The surface that this binder covers is made of short stretches of helix, strand and loop, and it is rich in arginine and lysine, with a histidine, a glutamate, valines and exposed glycine backbone among them. It belongs to a helix-turn-helix domain from Acidipropionibacterium jensenii.

Target sequence: MTAQREEFLRTEEASEYLGGIPSGSLRAWRHQRKGPKSFKLGGVVRYRKSDLDAWIAQQYETSVVGDEVVTS

The starting design is a helical minibinder of 89 residues: SKKLIAKIIISILKILISELQKVLEDKDMDPKKAKMKKRILVREYIIISRIAKKLGLKEADSYIQYMQDVINDDDEAREIYKEELKKMQ

This is the structural model for those sequences.
């Protein structure tokens, strides 16, 4: 059985992982109950890396431009 | 009225949240100055959160949790919180 380790990022680490989205924005979104999924571990807000990836995919899917094939 | 008092307390909490996040995000701030600002903001938070709890202002609960989460995200602010909580007992 292959062990699968889930990485849990603190807010500042999640900010960096998301390409520099301000940590204040992540905290505001959490308070508004939106943005990437988050939870508390030992009283500290954590982001699962897999949840951040899912959120990125959702953002990409809803906003992507330039993937059309131009034939003319 | 209690609704007005709750709005005032929530406004104060929003200011404390904003100011603490500014301190946490300012990478160029003098460390001693940053620590002093964290202590002042944490002290004010403890006072205002106790008032909100004593008056039963449930509308403030989400903002109290918001500020607590910001404090807990920073190791120094979290330690200051523990220290100040003991002093104020």
């Amino acid at each position: 059985m292959t062990a699968q380790r889930e990485e849990f990022l603190r807010t500042e680490e999640a900010s960096e992982y998301l390409g520099g989205i301000p940590s204040g924005s992540l905290r505001a979104w959490r308070h508004q109950r939106k943005g990437p999924k988050s939870f508390k571990l030992g009283g500290v807000v954590r982001y699962r890396k897999s949840d951040l990836d899912a959120w990125i995919a959702q953002q990409y899917e809803t906003s992507v431009v330039g993937d059309e094939v131009v034939t003319s | 009225s209690k609704k007005l008092i709750a709005k005032i307390i929530i406004s104060i909490l929003k200011i404390l949240i904003s100011e603490l996040q500014k301190v946490l995000e300012d990478k160029d701030m003098d460390p001693k100055k940053a620590k002093m600002k964290k202590r002042i903001l944490v002290r004010e938070y403890i006072i205002i959160s106790r008032i909100a709890k004593k008056l039963g202002l449930k509308e403030a609960d989400s903002y109290i949790q918001y500020m607590q989460d910001v404090i807990n995200d920073d190791d120094e602010a979290r330690e200051i919180y523990k220290e100040e909580l003991k002093k104020m007992q």

All structures and binding effects described here are computed, and none has been tested by experiment. Each mutant is compared with its parent, the best design up to that point.

At the outset, the binder's third helix lies across the site, with Tyr63, Tyr66 and Val70 against the patch formed by target Arg27 and His31. Binder Asp69, Asp73 and Asp75 meet positive side chains, while Asn72 and Arg78 hydrogen-bond to the target's backbone. The binder's first helix and the loop after it also reach the target.

The predicted affinity of the D26N mutant, set against the parent, comes out about even. Neither aspartate nor asparagine at this binder loop position keeps a contact with the target, which may be why removing the charge matters so little. The mutation is not kept.

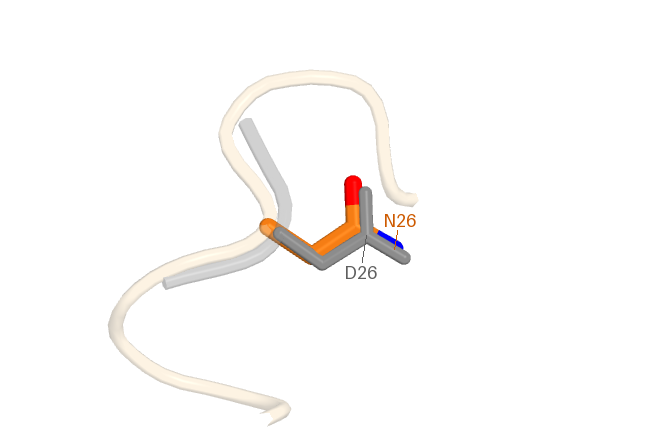
D26N, with no target residue near enough to draw; close-ups show the old side chain in gray, the new one in orange and target residues in blue. In every panel, a dashed line is a polar contact in that particular model; the text follows the consensus of the predictions, so the two can differ.

In the model, D75Q seems to bind less strongly than the parent. Asp75, in the binder's fourth helix, forms a salt bridge with target Arg10, and neutral glutamine finds no lasting contact in its place. The hydrogen bond from binder Arg78 to the backbone of target Gly42 also disappears, suggesting that the salt bridge helps position its neighbors.

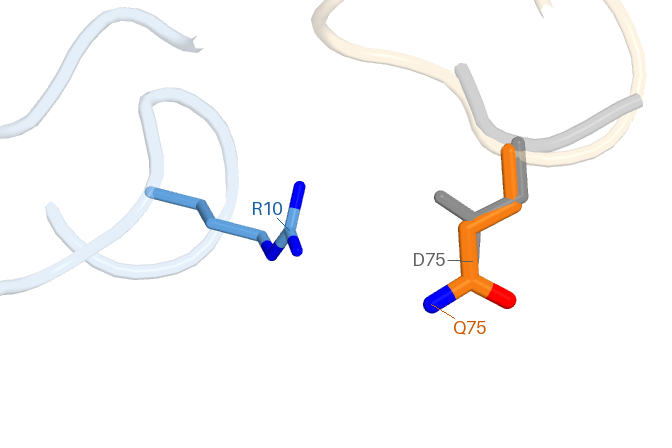
D75Q beside target Arg10.

Next is D69W+D73N, and the computed verdict is a large loss. In the parent, binder Asp69 forms salt bridges with target Arg30 and Lys40 and rests on Val45. Binder Asp73 pairs with and lies against target Arg27, hydrogen-bonds to Thr11, and uses its backbone to bond to Arg10. The mutant cannot be placed reliably on the target. Lost negative charge and the bulk of tryptophan are plausible causes, but their effects cannot be separated.

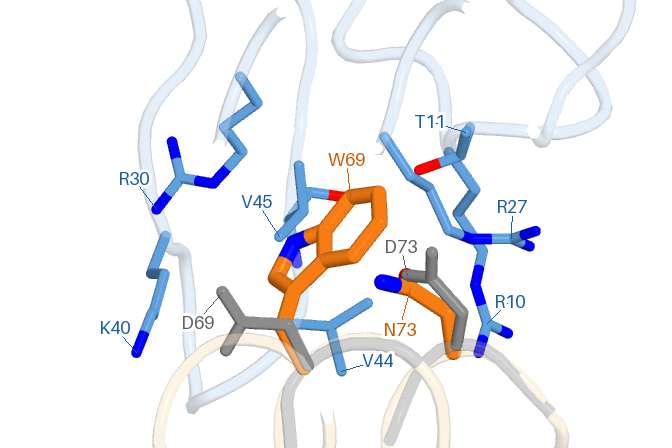
D69W+D73N laid onto the parent's pose, with target residues including Arg10, Thr11, Arg27, Arg30 and Lys40.

Should K27Y+Y66W be made, recognition of the target is expected to deteriorate sharply. Lys27, in a binder loop, normally forms a salt bridge with target Glu12, while binder Tyr66 lies against target Arg27 and His31. No dependable binding arrangement emerges for the mutant. The missing charge pair, the larger ring or both could be responsible.

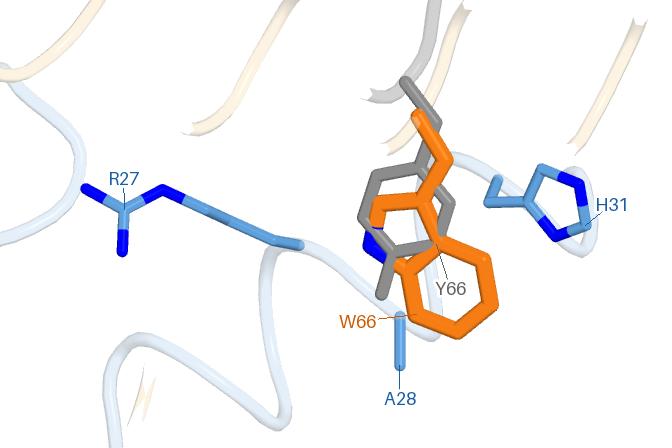
Y66W with target Arg27, Ala28 and His31.

The modeled affinity of Y66L comes out far behind the parent's. Leucine is hydrophobic but lacks the flat face that tyrosine offers to target Arg27 and His31, and the binder's position becomes uncertain. Aromatic rings stack well on arginine and histidine, so a greasy side chain alone is probably not enough here.

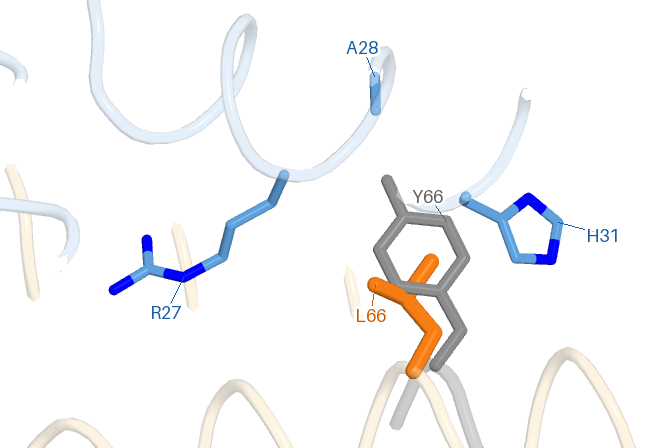
Y66L with target Arg27, Ala28 and His31.

It seems from the prediction that D69Y+R78E binds far less strongly than the parent. Tyrosine removes the charge facing target Arg30 and Lys40, and glutamate in the fourth helix cannot donate the hydrogen bond that arginine gives to the backbone of target Gly42. Either could explain why no convincing complex is found.

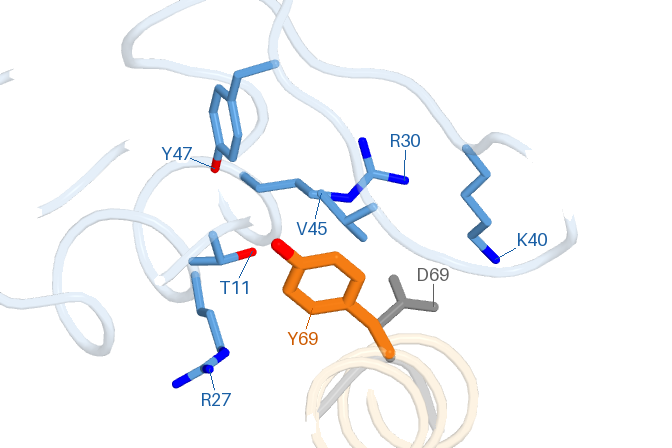
D69Y laid onto the parent's pose, with target residues including Arg30, Lys40, Val45 and Tyr47.

For Y66F+D75M, the predicted verdict is a large loss. Binder Phe66 still lies against target Arg27 and His31 and also reaches Ala28, but binder Met75 offers nothing in place of the salt bridge to target Arg10. Elsewhere, binder Lys27 parts from target Glu12, and binder Asn72 from the backbone of target Gly43. The preserved ring contacts make it tempting to blame methionine, but the tyrosine hydroxyl is lost in the same step.

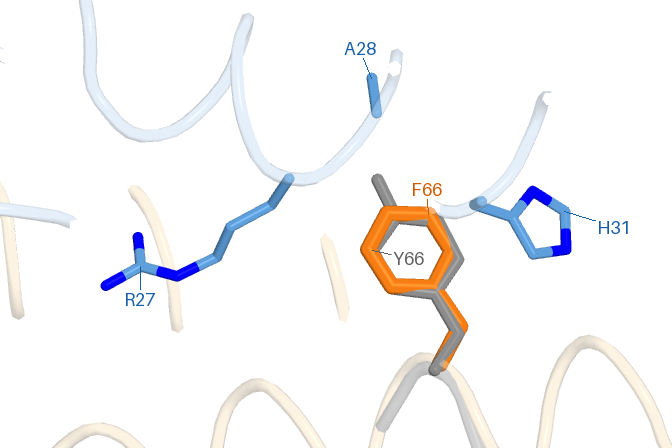
Y66F with target Arg27, Ala28 and His31.

Should D69N be made, binding is predicted to weaken greatly. Asparagine is nearly the same size and shape as aspartate but cannot form salt bridges with target Arg30 and Lys40, and the binder no longer settles into a clear position. So small a change, made alone, points to the negative charge as important.

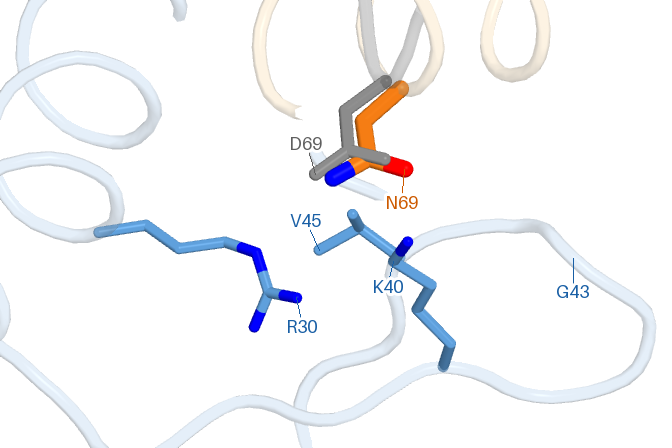
D69N laid onto the parent's pose, with target Arg30, Lys40, Gly43 and Val45.

Set against the parent, the computed affinity of Q21S+E25R falls far behind. Both positions are in the binder's first helix, where Gln21 grazes target Gly24 and Arg27, and Glu25 hydrogen-bonds to target Ser23 and the backbone of Gly24. The mutant has no trustworthy placement. A new arginine may be unwelcome near this positive surface, though shortening binder Gln21 could also contribute.

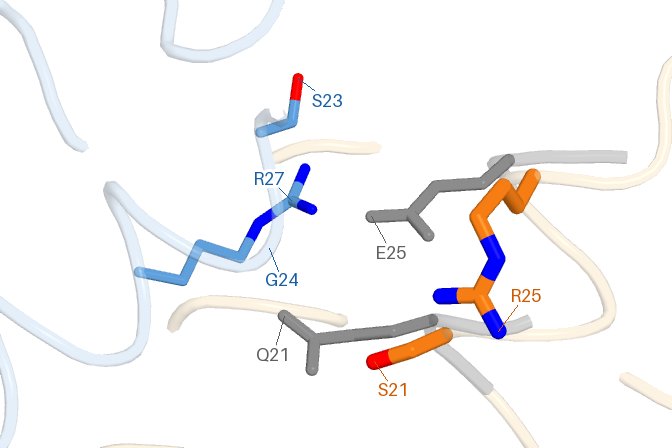
Q21S+E25R with target Ser23, Gly24 and Arg27.

The S62I+D69Y mutant appears, as modeled, to bind much more weakly than the parent. Ser62, in the binder's third helix, only brushes target His31, whereas the tyrosine again removes the partner of target Arg30 and Lys40. The complex is too uncertain to show new contacts. Given D69N, the lost charge could suffice, leaving the effect of isoleucine unknown.

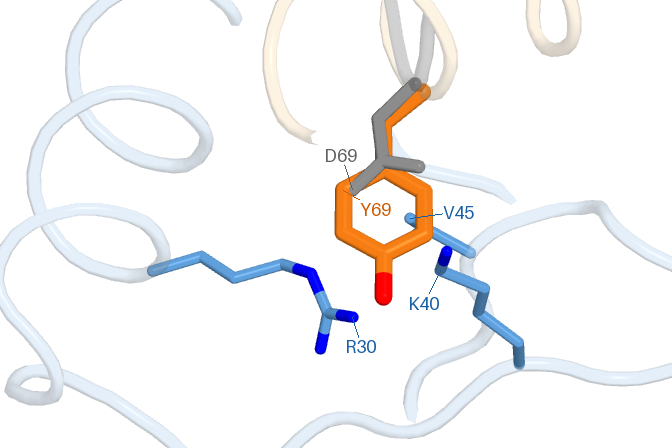
D69Y laid onto the parent's pose, with target Arg30, Lys40 and Val45.

The computed verdict on Q21Y is a large loss. Although binder Gln21 makes only glancing contact with target Gly24 and Arg27, tyrosine leaves the binder without a well-defined place on the target. The old contacts hardly explain this; perhaps there is no room for a rigid ring.

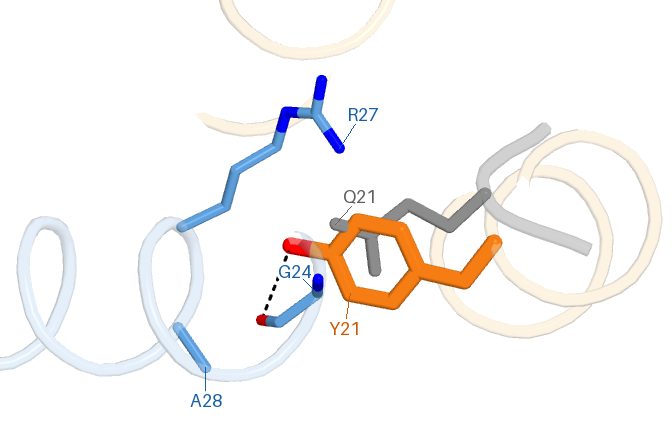
Q21Y with target Gly24, Arg27 and Ala28.

Should E25D+K87L be made, recognition of the target is expected to improve. The shorter binder Asp25 gives up the hydrogen bonds to target Ser23 and Gly24, and position 87, in the binder's fourth helix, has no persistent target contact as lysine or leucine. The contacts do not explain the gain, and neither mutation can be credited alone. Both are carried forward in the new parent.

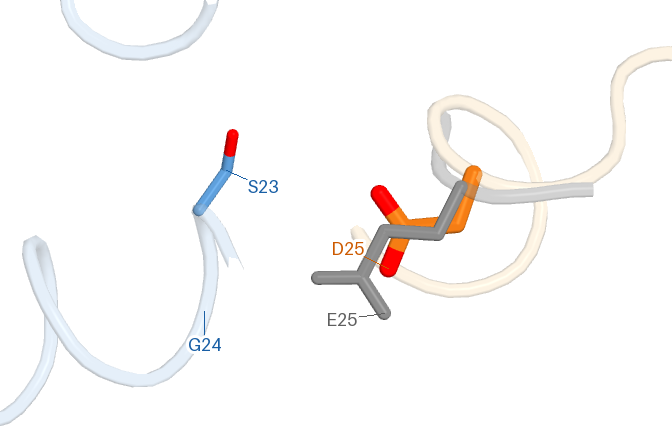
E25D with target Ser23 and Gly24.

The predicted affinity of S62K+D69E comes out far behind that of this new parent. Binder Lys62 now lies against target His31, and binder Asp73 recovers the packing on target Arg27 that it had at the outset. Binder Glu69 touches target Arg30, Lys40 and Val45, but keeps a salt bridge only with Arg30. The longer acid may place its charge poorly, or the added lysine may be repelled by the basic surface. Extra packing evidently does not guarantee a better design.

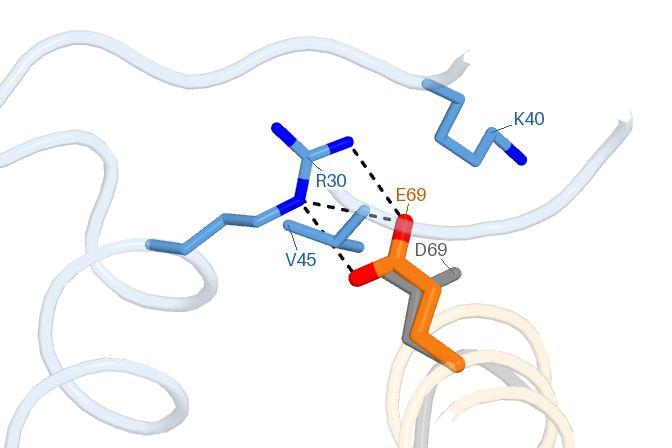
D69E with target Arg30, Lys40 and Val45.

It seems that Y66H, as computed, binds far less strongly than the parent. Histidine keeps a flat ring, yet the binder finds no reliable seat. Being smaller and more polar than tyrosine, it probably covers target Arg27 and His31 less well.

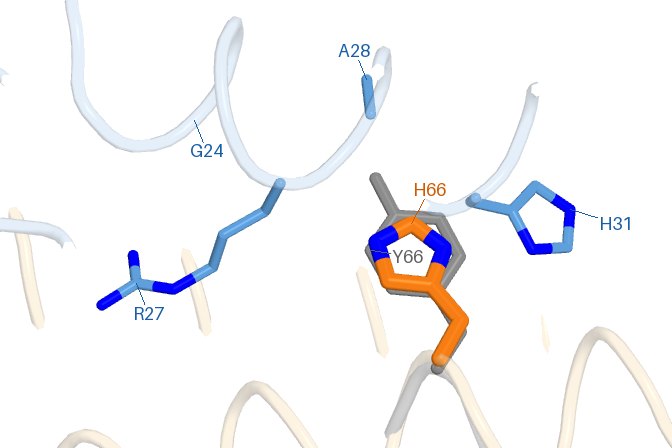
Y66H with target Gly24, Arg27, Ala28 and His31.

For R78K, the modeled verdict is a large loss. Binder Arg78 hydrogen-bonds to the backbone of target Gly42, and with lysine the arrangement of the complex becomes doubtful. Since both residues are positive, arginine's longer reach and broad hydrogen-bonding tip are likely what count.

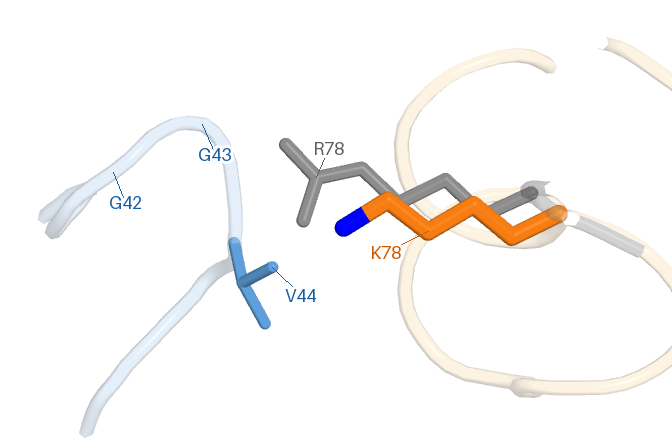
R78K with target Gly42, Gly43 and Val44.

Should D75Y be made, recognition is predicted to deteriorate. The salt bridge to target Arg10 goes, and the ring establishes no stable contact of its own. Glutamine behaves similarly at this position, which suggests that the missing charge is the common cause.

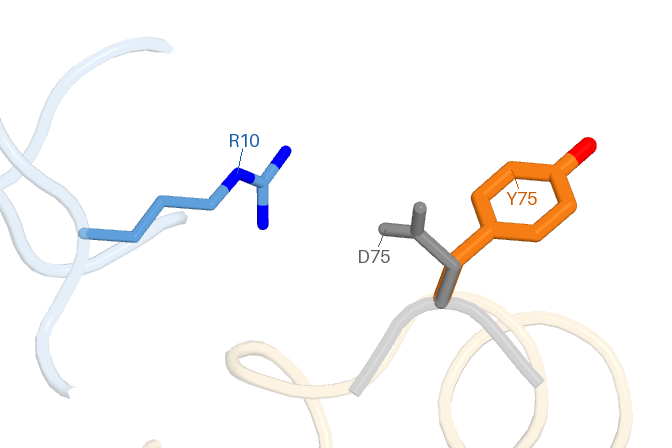
D75Y beside target Arg10.

The computed affinity of L24M comes out ahead of the parent's. Both leucine and methionine, in the binder's first helix, merely skim target Arg27. Elsewhere, binder Asp73 regains its packing against that arginine, while binder Asp25 comes near target Glu12, normally an unfavorable meeting of like charges. Flexible methionine may let the interface settle differently, but its own contacts do not explain the gain. L24M joins the parent.

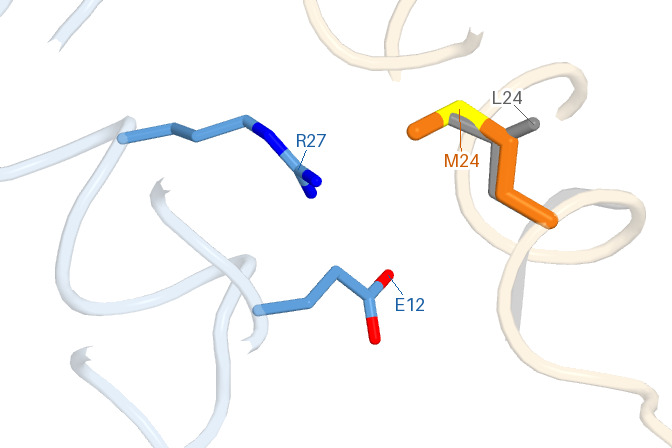
L24M with target Glu12 and Arg27.

In the model, I15V+I64V seems to bind about as strongly as the parent. These mutations trim side chains in the binder's first and third helices, at positions that hold no contact with the target before or after. They are not kept.

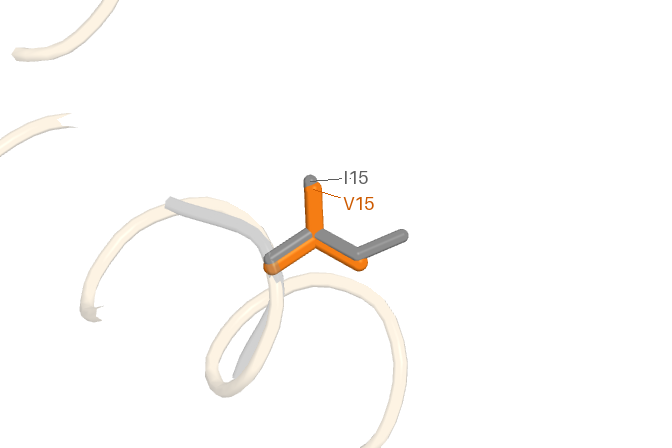
I15V, with no target residue near enough to draw.

The best design overall is therefore L24M+E25D+K87L, which has a confidently modeled interface and is predicted to bind far better than the starting design.

Final sequence: SKKLIAKIIISILKILISELQKVMDDKDMDPKKAKMKKRILVREYIIISRIAKKLGLKEADSYIQYMQDVINDDDEAREIYKEELKLMQ

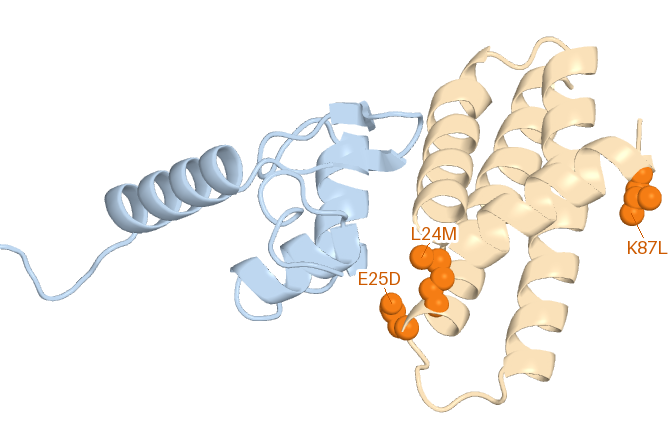
The whole final complex, with the target in pale blue, the binder in pale orange and the side chains that differ from the start as orange spheres.

For this target, the predictions favor a binder whose third and fourth helices present accurately placed acids. Binder Asp69 serves target Arg30 and Lys40, binder Asp75 serves target Arg10, and binder Asp73 ties together target Arg10, Thr11 and Arg27, although it is never mutated alone. They also favor tyrosine at binder position 66, against target Arg27 and His31, and arginine at 78, reaching the backbone of target Gly42. Binder Tyr63 and Val70 add packing and Asn72 a hydrogen bond, with no alternatives tried. In the final model, binder Lys27 pairs with target Glu12, while the polar binder residues Gln21 and Ser62 hydrogen-bond to target Arg27 and His31, respectively.

The predictions argue against neutralizing binder Asp69 or Asp75, replacing Tyr66 with leucine or histidine, exchanging Arg78 for lysine, or putting tyrosine at position 21. Larger residues at 66 and 69 and added positive charge near the site also look unfavorable, though only in combined mutations. What the predictions favor is keeping the central contacts intact and making modest changes outside them, as with binder Met24 and the pairing of Asp25 with Leu87.